A minibinder against thioredoxin

The target was a thioredoxin from Eubacteriales, with the sequence: MAERLNKDSFQEKVLNASGLAIADFYSDSCIPCKKLSPILADLDEKYPDVYIGKVNIVYEQELIEEYSVMSSPVLIFFKNGEEVDRITGAVSKHKIEEAIEKNK

The starting minibinder was: PTLQEVMIIFEKFDAKVIENVDKMSKMEKRLVLKVRLDNQALLISMAKSKKEKMRVKLFMNDQKELIELLKKQ

This is the structural model for those sequences.
């Protein structure tokens, strides 16, 4: 299960990650977000060198402003502290795998 | 209470609705939908700054599937 992040742990776990990191921007009001959760759990196991964490958009106002999150779910891909890709919506596991392979 | 505190309460309300919607009667769904729409109206009235209005809009867009589920027989 993906770790729930705040601003400080987002800096530590996502921005300061040594490799590819993915942040799942979600809320507990978001039905499509619940479809994405088991997919991300599978991918976390498949790609142990890729960090996957989650950010609750209701709690983390500063992060959604900084990264211009305007819907949920949104997956934002980070490398070396910078956004390299993003996926909006509850997409297939295959599309997420393609984005991982592209940005590894 | 602050806008963020109210949004957190309403997110928890929505989470409980999602957990229980399959067990709810038609009348219960109507009552919950009314409360849910009243919650939206309150958030809209509380948002003052451009940033706050964008936060409420994100929350409301996130909710469309839940509203449709509550309208469903």
């Amino acid at each position: 299960m993906a770790e729930r992040l705040n601003k400080d742990s987002f800096q530590e776990k996502v921005l300061n990650a040594s490799g590819l990191a993915i942040a799942d921007f979600y809320s507990d009001s978001c039905i499509p977000c619940k479809k994405l959760s088991p997919i991300l759990a599978d991918l976390d196991e498949k790609y142990p060198d890729v960090y996957i964490g989650k950010v609750n958009i209701v709690y983390e106002q500063e992060l959604i402003e900084e990264y211009s999150v305007m819907s949920s779910p949104v997956l934002i891909f980070f490398k070396n502290g910078e956004e390299v890709d993003r996926i909006t919506g509850a997409v297939s596991k295959h599309k997420i795998e393609e984005a991982i392979e592209k940005n590894k | 209470p602050t806008l963020q505190e109210v949004m957190i309460i309403f997110e928890k309300f929505d989470a409980k609705v999602i957990e229980n919607v399959d067990k709810m009667s038609k009348m219960e769904k109507r009552l919950v939908l009314k409360v849910r729409l009243d919650n939206q109206a309150l958030l809209i009235s509380m948002a003052k700054s451009k940033k706050e209005k964008m936060r409420v809009k994100l929350f409301m867009n996130d909710q469309k599937e839940l509203i449709e589920l509550l309208k469903k027989q």

Structures and effects alike were computed rather than measured, each effect coming from a comparison of predicted interfaces.

The first variant, Q4R with D62N, left computed binding essentially unchanged. On the binder's first helix, Arg4 kept the hydrogen bond to the backbone of target Tyr59 and leaned against that residue, but gave up the bond to Gln61. On the third helix, Asn62 bonded to target Ser27 and Ser72 as aspartate had, suggesting that these bonds needed no charge. The starting sequence remained the working design.

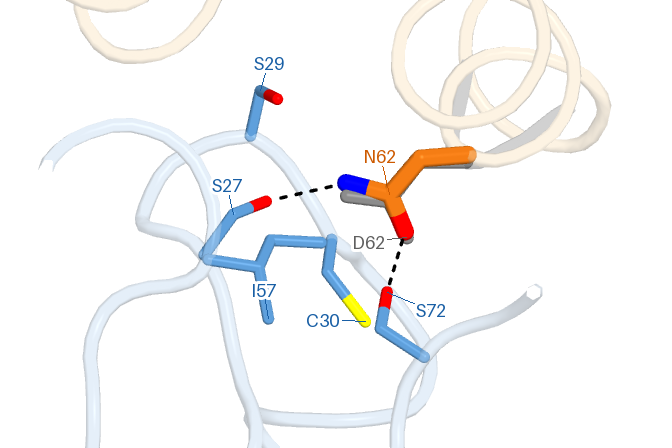
D62N, with the old side chain in gray, the new in orange, and target residues including Ser27, Cys30 and Ser72 in blue. In every panel, a dashed line is a polar contact in that particular model; the text goes by what most predictions agree on, which may be fewer bonds.

L66V with L69M was computed to be unfavorable. Binder Leu66 had rested against target Ile31, which the shorter valine hardly reached, although Met69 now made contact there. Two hydrogen bonds to target Ser29 also disappeared. Valine branches close to the backbone and may have been poorly shaped to cover this hydrophobic residue.

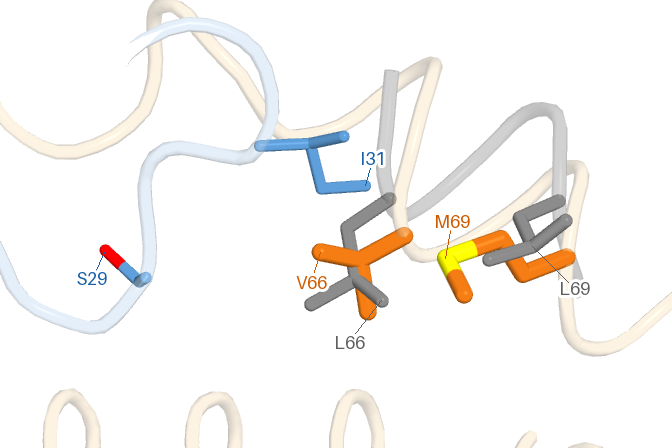
L66V and L69M beside target Ser29 and Ile31.

Computed binding went down sharply with I18K and F59L. Binder Lys18 gained a hydrogen bond to the backbone of target Asp28 but left Ser29, and it placed a positive side chain beside Lys34. Binder Leu59 only grazed target Val58, where the phenylalanine ring had packed. Either loss of hydrophobic surface could have contributed.

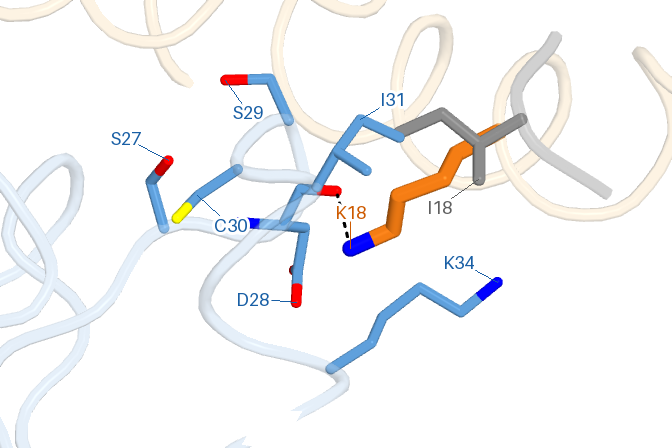
I18K near target Asp28, Ser29, Ile31 and Lys34.

The variant carrying M54W and R55L was predicted to bind far worse. Binder Arg55 had hydrogen-bonded to target Gln61 and the backbone of Val58, which a leucine side chain cannot do, while tryptophan added bulk near target Met70. The variant could not be placed reliably on the target, so its own contacts remained unknown.

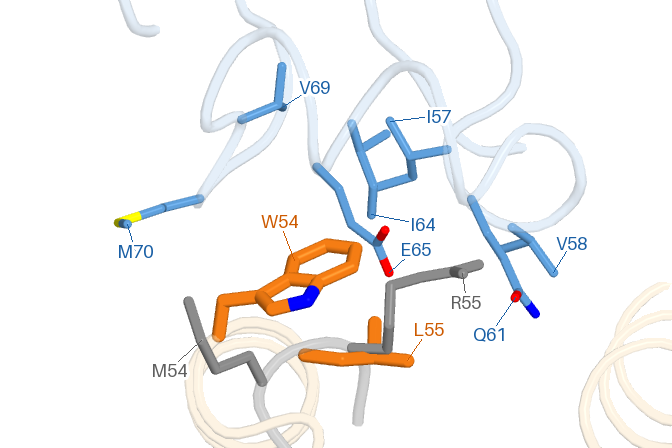
M54W and R55L laid onto the earlier design's pose, near target Val58, Gln61 and Met70.

E11Q together with I18R was expected to reduce affinity. Binder Gln11 kept the glutamate's contacts while removing a negative charge next to target Asp28. Binder Arg18 bonded to the backbone of target Asp28 and Cys30, but brought its charge close to Lys34. As with lysine at this position, repulsion may have outweighed the added hydrogen bonding.

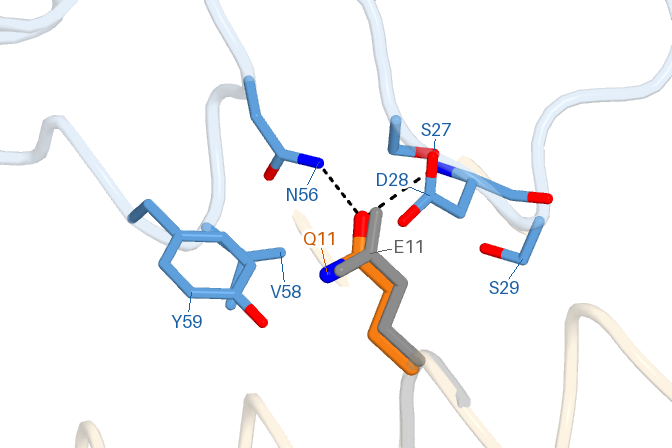
E11Q among target Asp28, Asn56 and Val58.

With L58F and L66I, computed binding went down. Binder Leu58 had fitted among target Ile57, Met70 and Ser71, whereas phenylalanine lay against Met70 alone. Binder Ile66, branched like valine, made only glancing contact with target Ile31. Both positions stayed hydrophobic, so shape was the likelier problem.

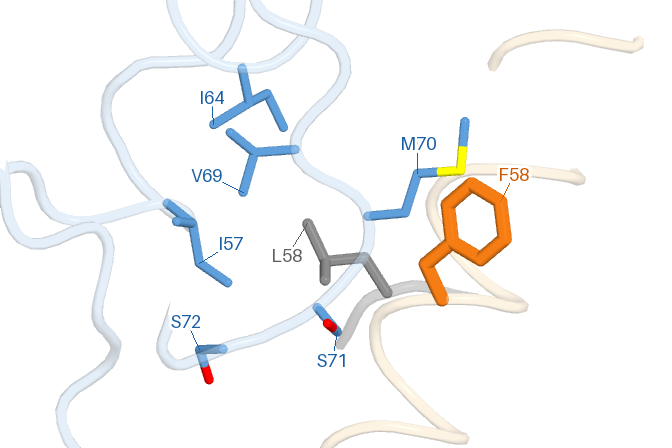
L58F beside target Ile57, Met70 and Ser71.

The pair E11R and D62S was computed to be strongly unfavorable. Binder Glu11 had bonded to target Asn56 and the Asp28 backbone, and binder Asp62 to target Ser27 and Ser72. Arginine might seem a natural partner for Asp28, but could have been too long for this polar site. No dependable arrangement of the complex emerged to test that idea.

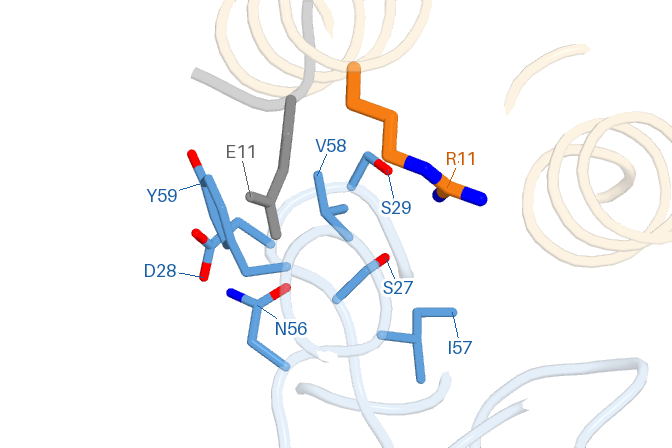
E11R near target Asp28, Asn56 and Val58.

M54I with E65S was predicted to bind better and became the working design. Binder Ile54 only brushed target Met70, as methionine had. Binder Ser65 stayed against target Ile31 but lost the glutamate's contact with Pro32. No new contact explained the gain, though removing a carboxylate from a nonpolar surface may have lowered the cost of shedding water.

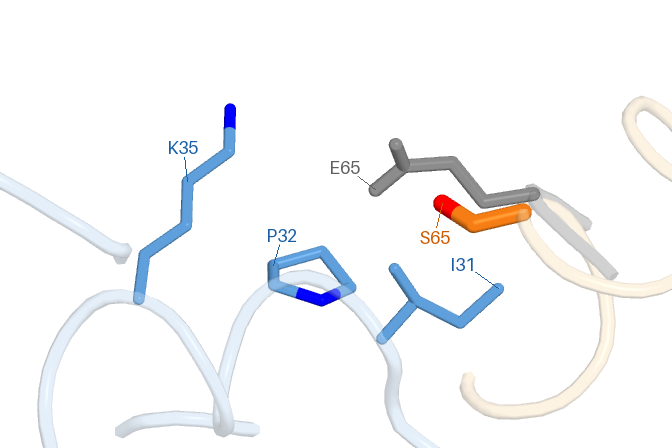
E65S beside target Ile31, Pro32 and Lys35.

Combining Q4N with the reversion S65E lowered computed binding. The shorter binder Asn4 lost the hydrogen bond to the backbone of target Tyr59, and binder Glu65 again lay over target Ile31 and Pro32. The result was consistent with a penalty for charge on that patch, but the missing bond could also account for it.

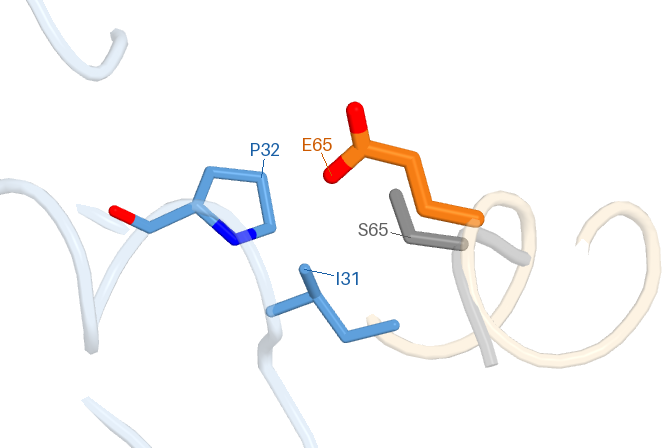
S65E beside target Ile31 and Pro32.

V6Y and Q63E were expected to enhance affinity, and both were carried forward. Binder position 6 had no lasting contact with the target before or after, and position 63 stayed at the fringe of target Ser29. Elsewhere, binder Gln4 replaced Arg55 in bonding to the backbone of target Val58, and binder Leu58 regained target Met70. The mutated residues' own contacts did not explain the improvement.

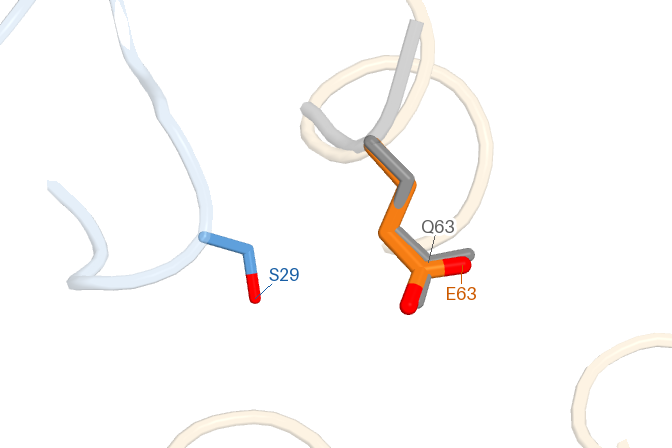
Q63E near target Ser29.

A variant with E63Q and S65A was predicted to bind much worse. Binder Gln63 formed a hydrogen bond to target Ser29, and binder Ala65 still touched target Ile31. The losses lay elsewhere, between binder Gln4 and the target Tyr59 backbone and between binder Leu66 and target Ile31. These shifts did not clearly account for so large a drop.

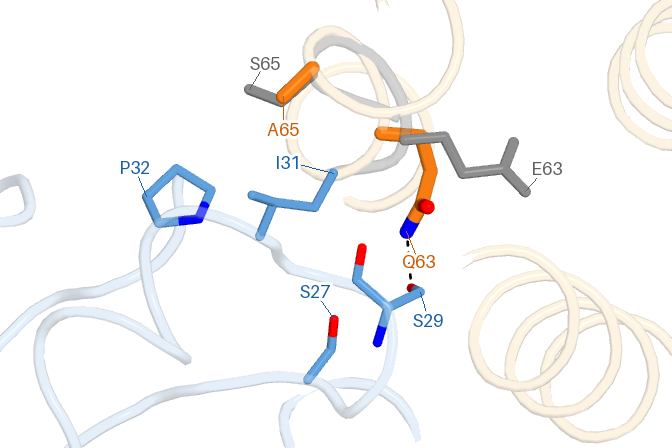
S65A and E63Q with target Ser29, Ile31 and Pro32.

L58M with S65Y was computed to be unfavorable. Binder Met58 kept the leucine's partners and added target Val69, while binder Tyr65 extended across target Ile31 to Pro32. Broader contact thus brought no predicted benefit, perhaps because methionine was more flexible or tyrosine too bulky for its site.

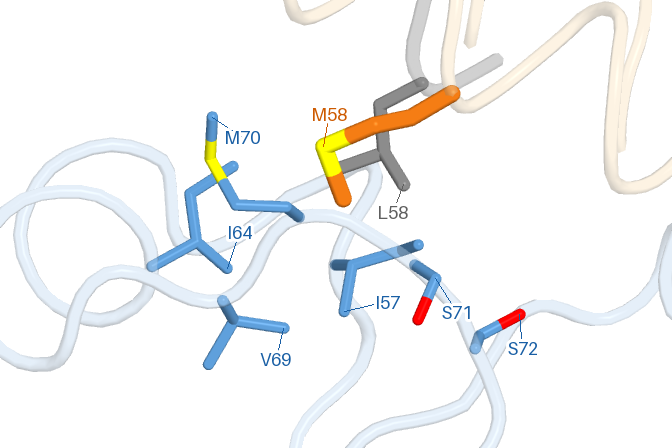
L58M among target Ile57, Val69, Met70 and Ser71.

Computed binding went up with R36V and D62S, which both entered the working design. Position 36, on the binder's second helix, had no persistent target contact as either residue. Binder Ser62 kept the bond to target Ser27 and gave up that to Ser72. Binder Ile8, Ala15 and Leu58 gained contacts with target Val58, Asp28 and Ile64, respectively, so a small neutral residue may have let the helices settle more closely. The result also cast suspicion on E11R in the earlier pairing with D62S.

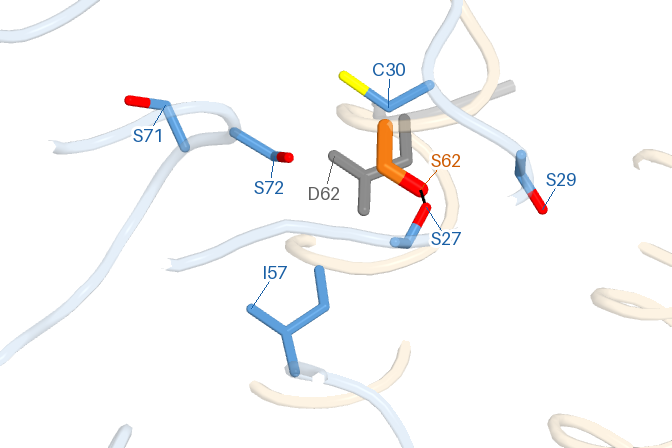
D62S near target Ser27, Cys30 and Ser72.

K12E with L58V was computed to be neutral and was not retained. Binder position 12 remained at the edge of target Tyr59 despite the charge reversal. Binder Val58 kept only target Met70 from the leucine's broad set of partners, while binder Arg55 gained a salt bridge to target Glu65 that may have offset the lost packing.

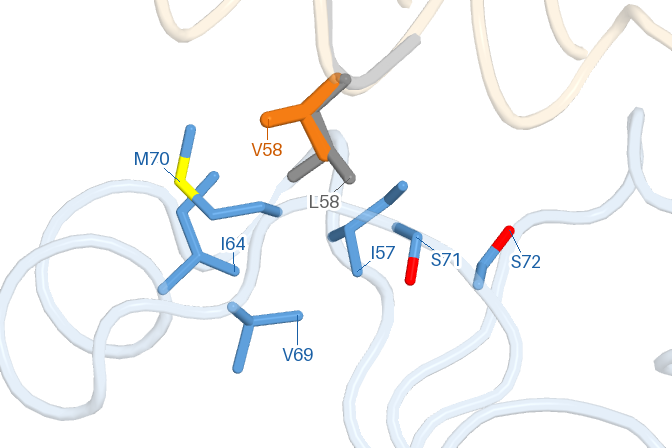
L58V among target Ile57, Ile64, Val69 and Met70.

Predicted affinity stayed about level with E11Q and S65G, and the working design stood. Binder Gln11 again preserved the bonds to target Asn56 and the Asp28 backbone, suggesting that reach and hydrogen bonding mattered more than charge. Binder Gly65, lacking a side chain, largely withdrew from target Ile31 and Pro32 without an evident net cost.

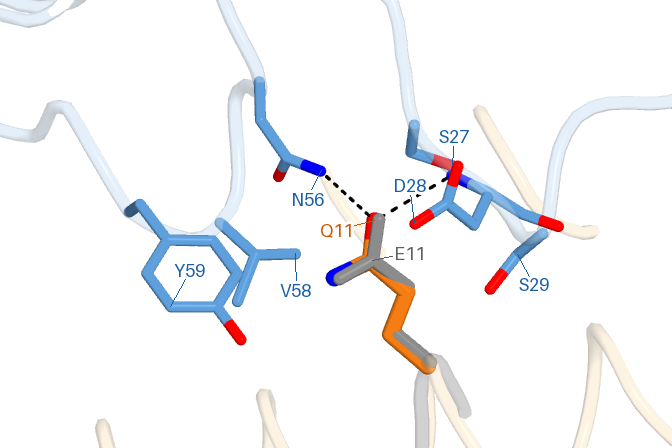
E11Q with target Asp28, Asn56 and Val58.

K51R and L66F together made no appreciable difference to computed binding, and neither was kept. Binder Arg51 maintained the lysine's salt bridge to target Glu65, and binder Phe66 covered target Ile31 as leucine had. Each mutation conserved the local chemistry. Binder Gln4 lost its bonds to the target backbone, while binder Arg55 recovered its bond to target Val58.

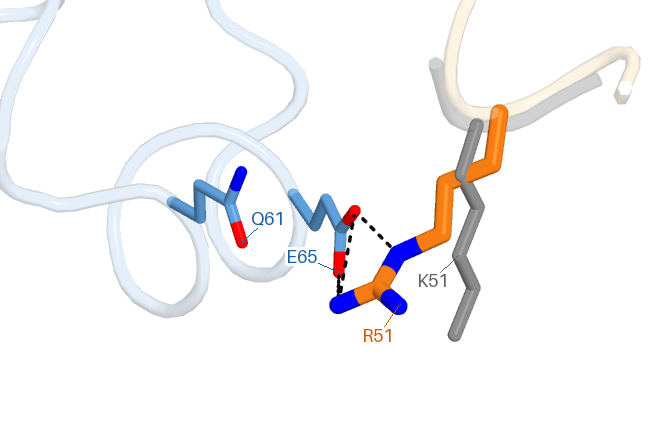
K51R beside target Gln61 and Glu65.

I18M with E63Q was expected to reduce affinity. Binder Met18 met the same target residues as isoleucine, Ser29, Ile31 and Lys34, and binder Gln63 bonded to Ser29. Along the binder's first helix, however, Gln4, Ile8 and Asp14 each lost an interaction, hinting that this helix sat less well.

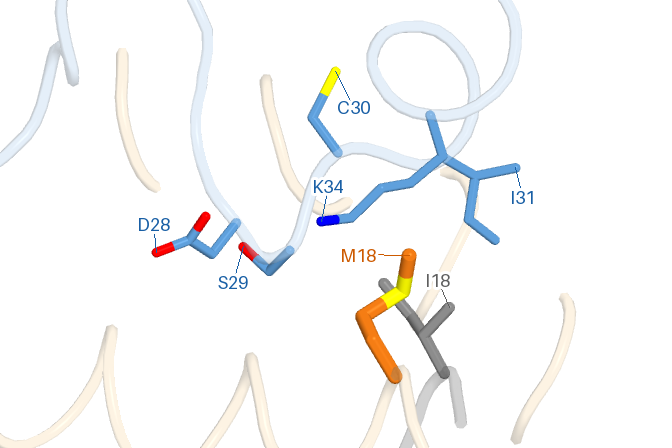
I18M near target Ser29, Ile31 and Lys34.

R55N combined with S62V sent computed binding steeply down. Binder Arg55 had bonded to target Gln61, and binder Ser62 to target Ser27. Asparagine may have been too short for the first bond, and valine had no hydroxyl for the second. The modelled complex was too uncertain to confirm either reading.

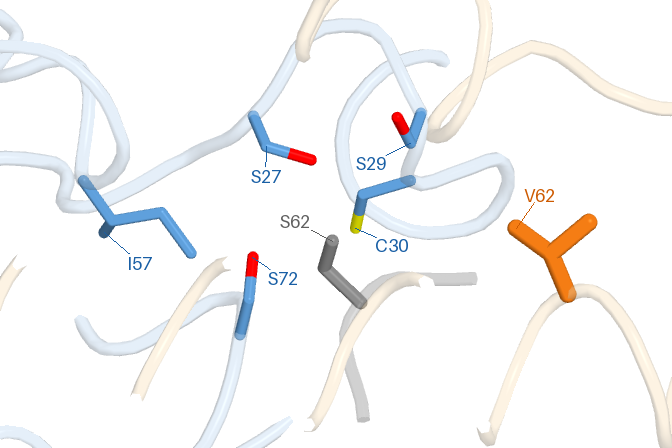
S62V laid onto the earlier design's pose, near target Ser27, Cys30 and Ser72.

The variant with E63Q and L69V was predicted to bind about as well as the working design and was not adopted. Binder Val69 maintained the leucine's contact with target Ile31, and binder Gln63, like glutamate, scarcely met target Ser29. This argued against blaming E63Q alone for the earlier losses in which it took part.

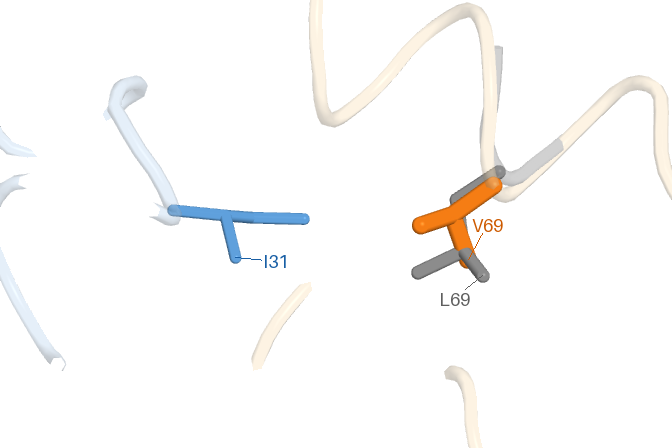
L69V beside target Ile31.

The best design overall carried V6Y, R36V, M54I, D62S, Q63E and E65S, and was predicted to bind far better than the starting design. Its sequence was: PTLQEYMIIFEKFDAKVIENVDKMSKMEKRLVLKVVLDNQALLISMAKSKKEKIRVKLFMNSEKSLIELLKKQ

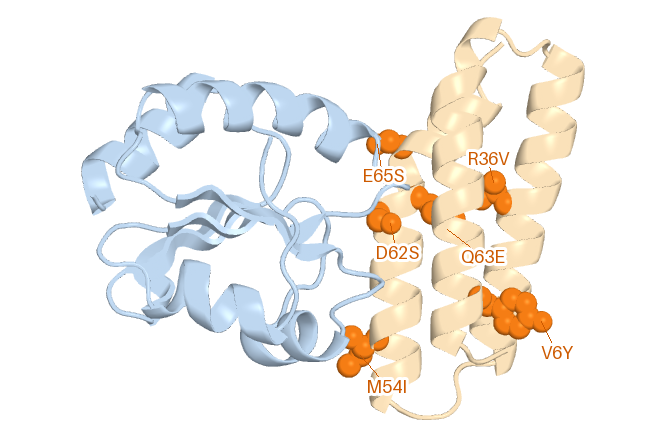
The final complex, with the target in pale blue, the binder in pale orange and the side chains that differ from the start as orange spheres.

The predictions favored a binder whose first and third helices covered the target's nonpolar patches. Binder Ile18, Leu66 and Leu69 surrounded target Ile31, binder Ile8 and Phe59 lay against target Val58, and binder Ile54 and Leu58 met target Met70. Phenylalanine at binder position 66 and valine at 58 or 69 appeared tolerable.

The favored polar contacts came from binder Gln4 to the target backbone at Val58 and Tyr59, glutamate or glutamine at binder position 11 to target Asp28 and Asn56, binder Asp14 to target Ser29, a positive residue at binder position 51 to target Glu65, and binder Arg55 to target Gln61. Small neutral serines were preferred over the original acids at binder positions 62 and 65.

The predictions disfavored variants with arginine at binder position 11, a positive residue or methionine at 18, a shorter side chain at 4, 55 or 59, an aromatic ring at 54, 58 or 65, or branching near the backbone at 62 or 66. Variants with methionine at 58 or alanine at 65 also fared poorly. Because every variant carried two mutations, each of these single-position preferences remained an inference.